The target is the ribonuclease VapC from Haemophilus influenzae.

Target sequence: MLKYMLDTNIVIYVIKRRPLEILSRFNQNAGKMCVSSITVAELYYGAEKSEYPERNIAVIEDFLSRLTILDYQPKHAAHFGNIKAELSKQGKLIGENDIHIAAHARSEGLILVSNNLREFERVIALRTENWV

Starting binder sequence: MSDEERERKKREARRLFEELVEKAEEDGESAFSEWVISMLAKLMEELEDMDDEELEKLIRVMKELRGQ

Predicted structure:
């Protein structure tokens, strides 16, 4: 069963930096990891704006083929509204797509894995881990 | 570290990688993801250019993978 959602930043980090310290985690949790379709959109944008779009798309698609991609749906959007309103009241908004991804992970009861937890620690009832 | 110690650690890294590949072949895909072995193989191509810190980290990670 799925347990972990990877955020966009850690996916980019893994693809670009080949981090030794995360390989054990990935191997141990094979089959338990997913990404939001919001993350997929961000990855395609990064590839399309790059110097070598076709090469970078191929790299992204190879990586994504090893993971489950979860569709973003109205039930996840309901969590987005709640999270954004709460963060806005506190004057502590984070990036728009980060809010979508947090909403997706929280609504699915998944642990959000990121290499930048400061953005997500403000989201109530979201479990997070940093694997780097 | 000394040049001699560094060469010894490179030999250890090569041995660990061979062990991981062999284990994956014996246990099938479920023991190691194909992607992890592929990433390690790319890093092994860069072994001669790794600094001491990266080399020691690589060895530690491969030992962890071996124990899984």
């Amino acid at each position: 069963m799925l347990k972990y959602m990877l955020d966009t930043n850690i996916v980019i980090y893994v693809i670009k930096r080949r981090p030794l310290e995360i390989l054990s985690r990935f191997n141990q949790n094979a089959g338990k990891m997913c990404v939001s379709s919001i993350t997929v959109a961000e990855l395609y944008y990064g590839a399309e704006k790059s110097e070598y779009p076709e090469r970078n798309i191929a790299v992204i698609e190879d990586f994504l083929s090893r993971l489950t991609i979860l569709d973003y749906q109205p039930k996840h959007a309901a969590h987005f509204g709640n999270i954004k309103a709460e963060l806005s009241k506190q004057g502590k908004l984070i990036g728009e797509n980060d809010i979508h991804i947090a909403a997706h992970a929280r609504s699915e009861g998944l642990i959000l894995v990121s290499n930048n937890l400061r953005e997500f620690e403000r989201v109530i009832a979201l479990r997070t881990e940093n694997w780097v | 570290m000394s040049d001699e110690e560094r060469e010894r650690k490179k030999r250890e890294a090569r041995r660990l990688f061979e062990e991981l590949v062999e284990k994956a072949e014996e246990d099938g895909e479920s023991a190691f993801s194909e992607w992890v072995i592929s990433m390690l193989a790319k890093l092994m191509e860069e072994l001669e250019d790794m600094d001491d810190e990266e080399l020691e980290k690589l060895i530690r990670v491969m030992k962890e993978l071996r124990g899984q």

All structures and binding effects described here were predicted computationally, not measured.

## Design 1: S33G

S33G, in the binder's second helix, was predicted to be neutral relative to the starting design. Ser33 had formed a backbone hydrogen bond with target Asn27, whereas glycine only grazed that residue. Weakening this contact apparently cost little, and the starting design remained the best so far.

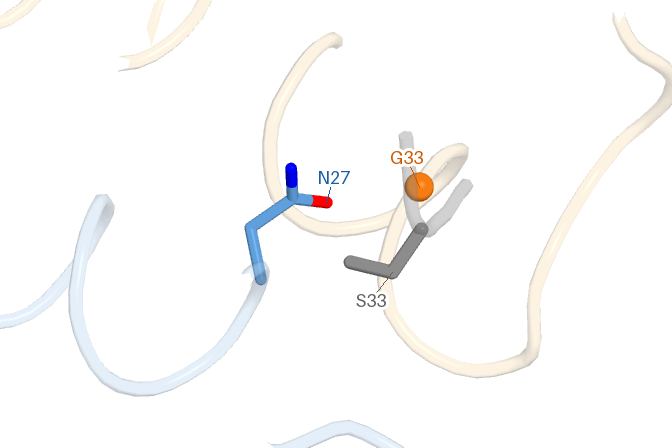
Binder mutation S33G beside target Asn27, with the old side chain in gray, the new one in orange and target residues in blue. Here and below, any dashes link polar atoms that lie close in one sampled model; the description keeps to bonds found in a majority of the models.

## Design 2: Q68V

At the binder's C-terminus, Q68V was predicted to be deleterious. Gln68 had hydrogen-bonded to target Ser24, including its backbone, and to Asn27, while resting against Gln28. Valine made no lasting contact with the target. Its short, nonpolar side chain cannot form hydrogen bonds, which probably left it ill suited to this polar patch. Gln68 was kept.

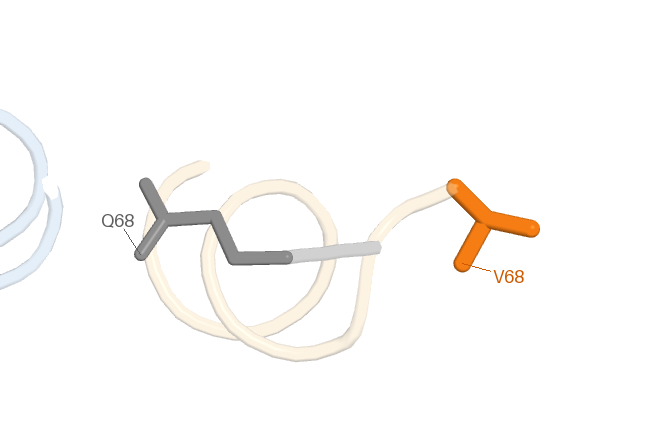
Binder mutation Q68V, with the old binder laid onto the new pose and no target residue near enough to be drawn.

## Design 3: L65I

The third-helix mutation L65I was predicted to be beneficial. Leu65 had lain against target Ser24 and Asn27, while isoleucine contacted Leu23 and Ser24. Binder Gln68 also gained a hydrogen bond to the backbone of target Gln28. Leucine and isoleucine are the same size, so the gain probably came from shape, with the different branching bringing the side chain against hydrophobic Leu23. This became the best design so far.

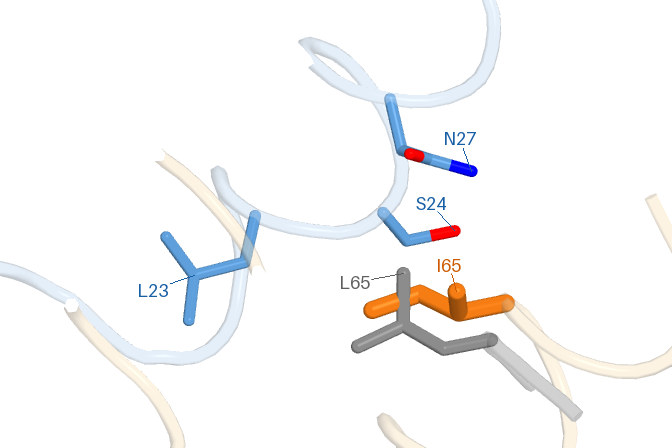
Binder mutation L65I with target Leu23, Ser24 and Asn27.

## Design 4: S38E

Adding S38E, in the second helix, to the L65I design had a neutral predicted effect. Ser38 had no consistent contact with the target. Glutamate formed a salt bridge with target Arg66 but also came near the negatively charged Asp62, so attraction and repulsion may have cancelled. The mutation was not carried forward.

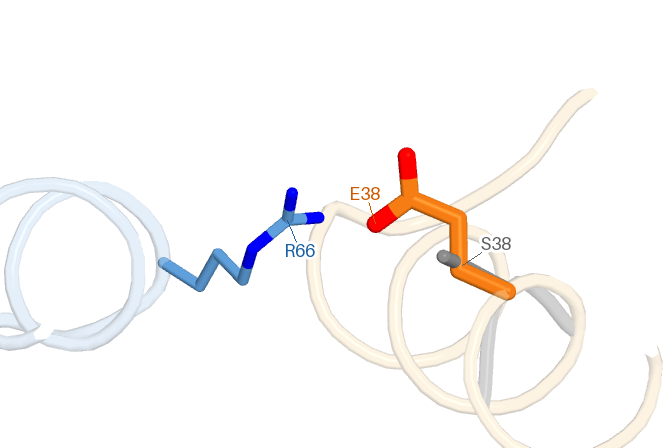
Binder mutation S38E with target Arg66.

## Design 5: A31G

A31G, also in the second helix, was predicted to be neutral. In the best design so far, Ala31 made a backbone hydrogen bond with target Arg66. Glycine preserved it, as might be expected for a bond that needs no binder side chain. Binder Glu34 gained a salt bridge with Arg66, without any evident overall benefit. Ala31 stayed.

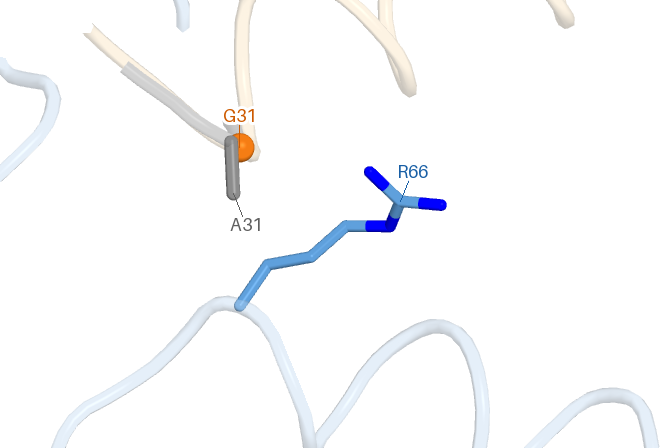
Binder mutation A31G with target Arg66.

## Design 6: V36A

Shortening a second-helix side chain with V36A was predicted to be deleterious. Val36 had sat against target Asn27, but alanine only brushed Leu23 and Asn27. The methyl groups that valine adds probably fill space between the binder helix and the target surface, and removing them would loosen the fit. Valine was retained.

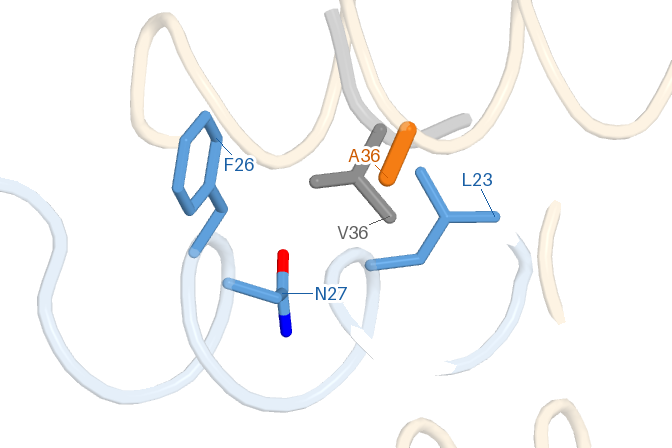
Binder mutation V36A with target Leu23, Phe26 and Asn27.

## Design 7: W35E

The predicted effect of W35E, in the second helix, was deleterious. Trp35 had nestled among target Val14, Leu23, Phe26, Phe63 and Arg66, a largely hydrophobic site suited to a broad aromatic ring. Glutamate still touched Phe63 and formed a salt bridge with Arg66, but it lost Val14, Leu23 and Phe26 and lay close to the similarly charged Asp62.

Other binder contacts shifted too. Ala31 and Phe32 lost their interactions with target Arg66, while Met39 reached Val14 and Lys42 reached Arg18. The new contacts apparently could not replace the ring's nonpolar burial, and Trp35 was kept.

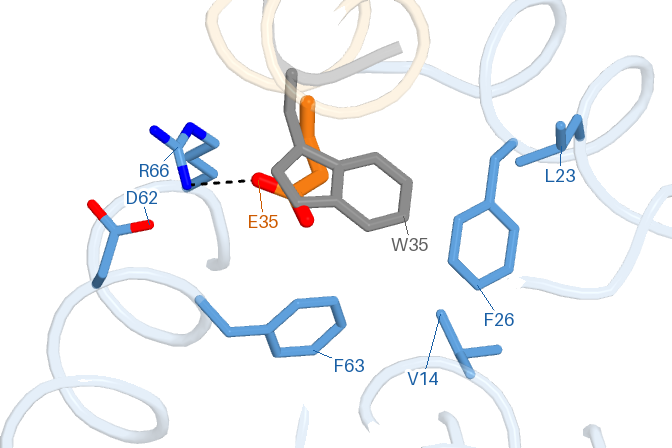
Binder mutation W35E with target Val14, Leu23, Phe26, Asp62, Phe63 and Arg66.

## Design 8: M39Q

One helical turn further along, M39Q was predicted to be neutral. Met39 had contacted target Arg18 and Leu23, and glutamine, which is similar in length but polar, kept only Leu23. This suggests that the Arg18 contact contributed little and that the position can accept some polarity. The best design so far was unchanged.

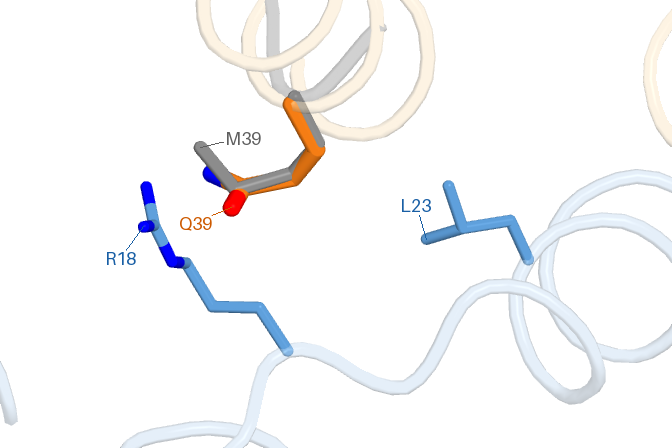
Binder mutation M39Q with target Arg18 and Leu23.

## Design 9: K57A

In the third helix, K57A came out neutral in the prediction. Lys57 had lain along target Leu20 and Glu21 and formed a salt bridge with the latter. Alanine kept only a faint contact with Leu20. Salt bridges exposed to water often add little, since both charges are already well solvated, and that may have been the case here. The mutation was not adopted.

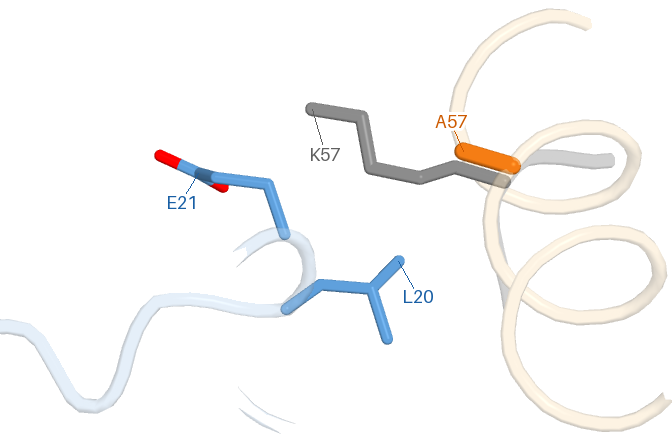
Binder mutation K57A with target Leu20 and Glu21.

## Design 10: E34R

The charge reversal E34R, in the second helix, was predicted to be neutral. Glu34 had formed a salt bridge with target Arg66 in the starting design, but only skimmed it in the best design so far. Arginine made no persistent target contact, so there was probably little to lose and little opportunity for repulsion. Glu34 remained.

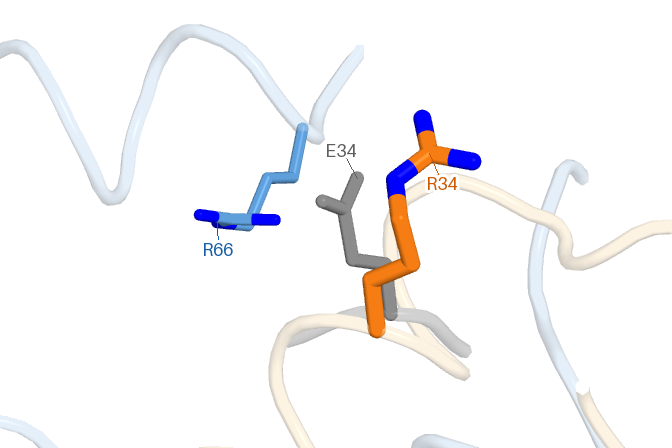
Binder mutation E34R with target Arg66.

## Design 11: I65V

Back in the third helix, I65V was predicted to be deleterious. Ile65 had contacted target Leu23 and Ser24, whereas valine reached only Ser24. A new contact between binder Glu64 and Ser24 did not make up the difference. Valine shares isoleucine's branching but is a carbon shorter. Both leucine and valine missed Leu23 and fared less well than isoleucine, which suggests that reaching this residue mattered. Ile65 was kept.

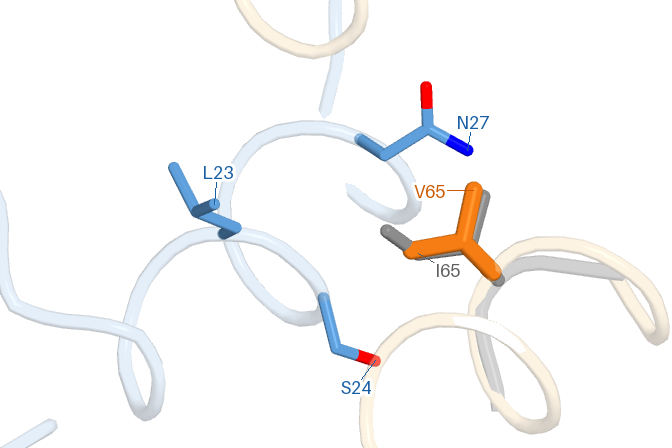
Binder mutation I65V with target Leu23, Ser24 and Asn27.

## Design 12: F32M

F32M, in the second helix, was predicted to be strongly beneficial. Phe32 had contacted target Phe26, Ala30, Met33, Phe63, Arg66 and Leu67, and methionine touched the same residues, so the contacts alone do not explain the gain. One possibility is that a flexible, unbranched side chain settles into this mostly hydrophobic pocket more easily than a rigid ring. The design carrying L65I and F32M became the best so far.

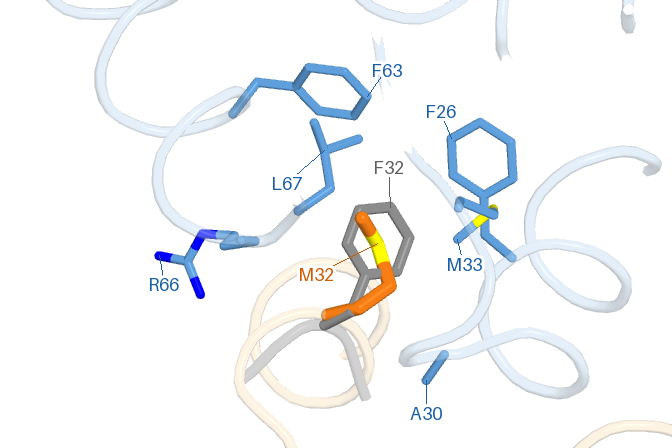
Binder mutation F32M with target Phe26, Ala30, Met33, Phe63, Arg66 and Leu67.

## Design 13: L43Q

On this new background, the second-helix mutation L43Q was predicted to be neutral. Leu43 had rested against target Leu20, and glutamine did the same. Its methylene groups may have supplied enough nonpolar surface while the amide stayed within reach of water. The mutation was not carried forward.

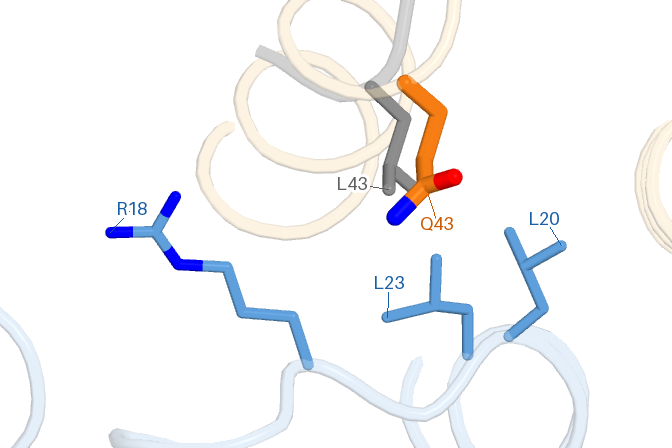
Binder mutation L43Q with target Arg18, Leu20 and Leu23.

## Design 14: L40E

For L40E, in the same helix, the predicted effect was strongly deleterious. Leu40 had sat against target Leu23. With glutamate, the complex could not be modelled reliably, so its new contacts are unknown. A plausible cause is the cost of burying a charge against a hydrophobic residue, though the binder's own helix packing may also have suffered. Leu40 was retained.

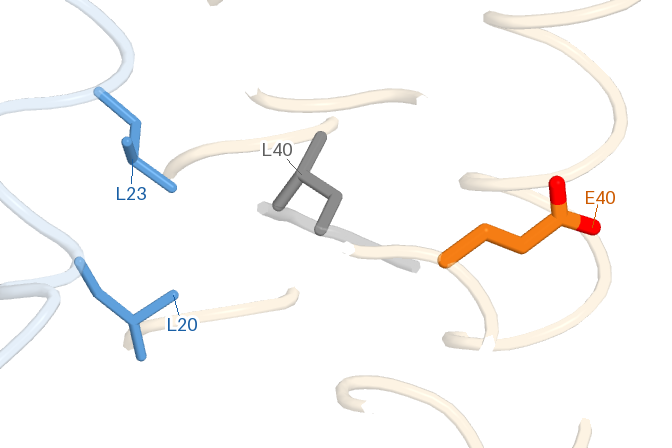
Binder mutation L40E with target Leu20 and Leu23, the variant laid onto the earlier design's pose.

## Design 15: Q68E

The C-terminal mutation Q68E was predicted to be strongly deleterious. Gln68 had hydrogen-bonded to target Ser24 and Asn27 and to the backbones of Ser24 and Gln28. Glutamate still lay against Gln28 and formed a hydrogen bond with it, but lost the rest of the network.

The two side chains have almost the same shape, but glutamine's amide both donates and accepts hydrogen bonds, while a charged carboxylate only accepts them. Valine, tried earlier, cannot donate either, so a donor at this position is probably important. Gln68 stayed.

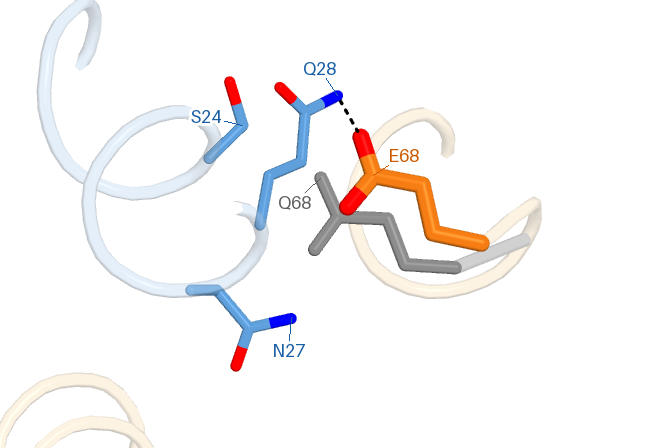
Binder mutation Q68E with target Ser24, Asn27 and Gln28.

## Design 16: L43P

Placing a proline in the second helix with L43P was predicted to be neutral. Leucine's contact with target Leu20 dwindled to a light touch, while binder Val36 gained a contact with Phe26 and Gln68 settled against Asn27. These may have offset the loss, or Leu43 may have contributed little to begin with. Proline tends to disrupt helices, so this result says little about whether the binder would fold well. It was not adopted.

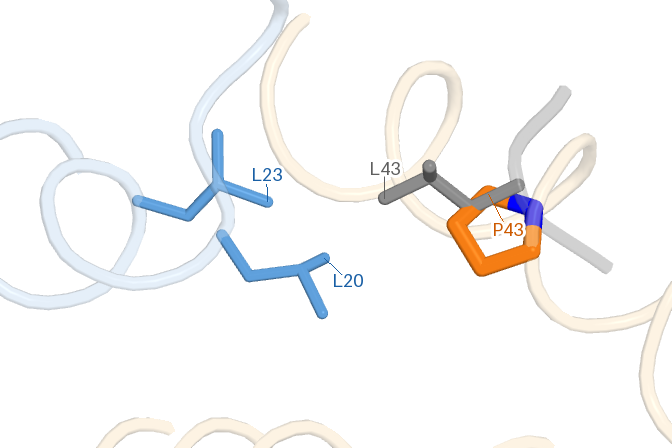
Binder mutation L43P with target Leu20 and Leu23.

## Design 17: L43F

At the same position, L43F was predicted to be beneficial. Like leucine, phenylalanine contacted target Leu20, and binder Glu64 gained a contact with Ser24. The contacts do not settle the cause, but the larger ring may cover Leu20 more fully. That would fit leucine, glutamine and proline all performing alike, with only the bulkiest residue adding something. The mutation was kept.

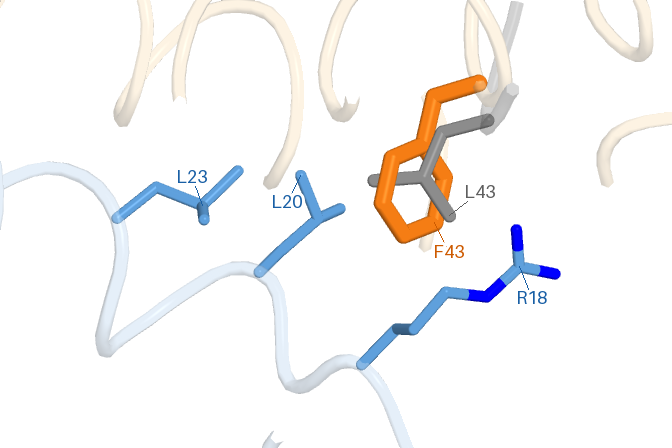
Binder mutation L43F with target Arg18, Leu20 and Leu23.

## What the predictions favor

The best design overall combined F32M, L43F and L65I. It was predicted to bind much better than the starting design, and its interface was modelled with confidence.

Final binder sequence: MSDEERERKKREARRLFEELVEKAEEDGESAMSEWVISMLAKFMEELEDMDDEELEKLIRVMKEIRGQ

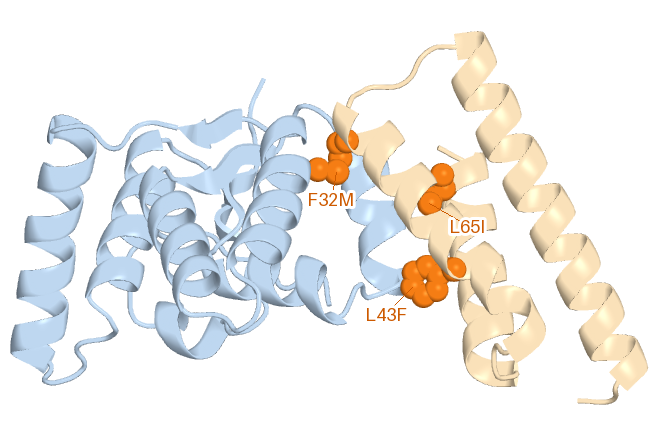
The whole final complex, with the target in pale blue, the binder in pale orange and the side chains that differ from the start as orange spheres.

The predictions favor a hydrophobic face, shared between the binder's second and third helices, whose side chains fit the target closely. At binder position 32, methionine was much preferred to phenylalanine in the pocket lined by target Phe26, Ala30, Met33 and Leu67. Position 35 favors the large ring of tryptophan, spanning target Val14, Leu23, Phe26, Phe63 and Arg66, and position 36 needs more bulk than alanine provides against Asn27.

Target Leu23 is best met by leucine at binder position 40 and isoleucine at 65. Target Leu20 is covered by binder Leu58 and Val61, which were not varied, and by position 43, which tolerated several residues but favored phenylalanine. At the polar patch of target Ser24, Asn27 and Gln28, the predictions favor glutamine at binder position 68, probably because its amide can both donate and accept hydrogen bonds.

The changes to avoid are glutamate at binder positions 35, 40 or 68, valine at 68, and shorter side chains at 36 or 65. The mutations tried at positions 31, 33, 34, 38, 39 and 57 made little difference, even when they added or removed a salt bridge. For this target, the predictions reward nonpolar fit and an intact hydrogen-bond network around Gln68 more than additional charge pairs.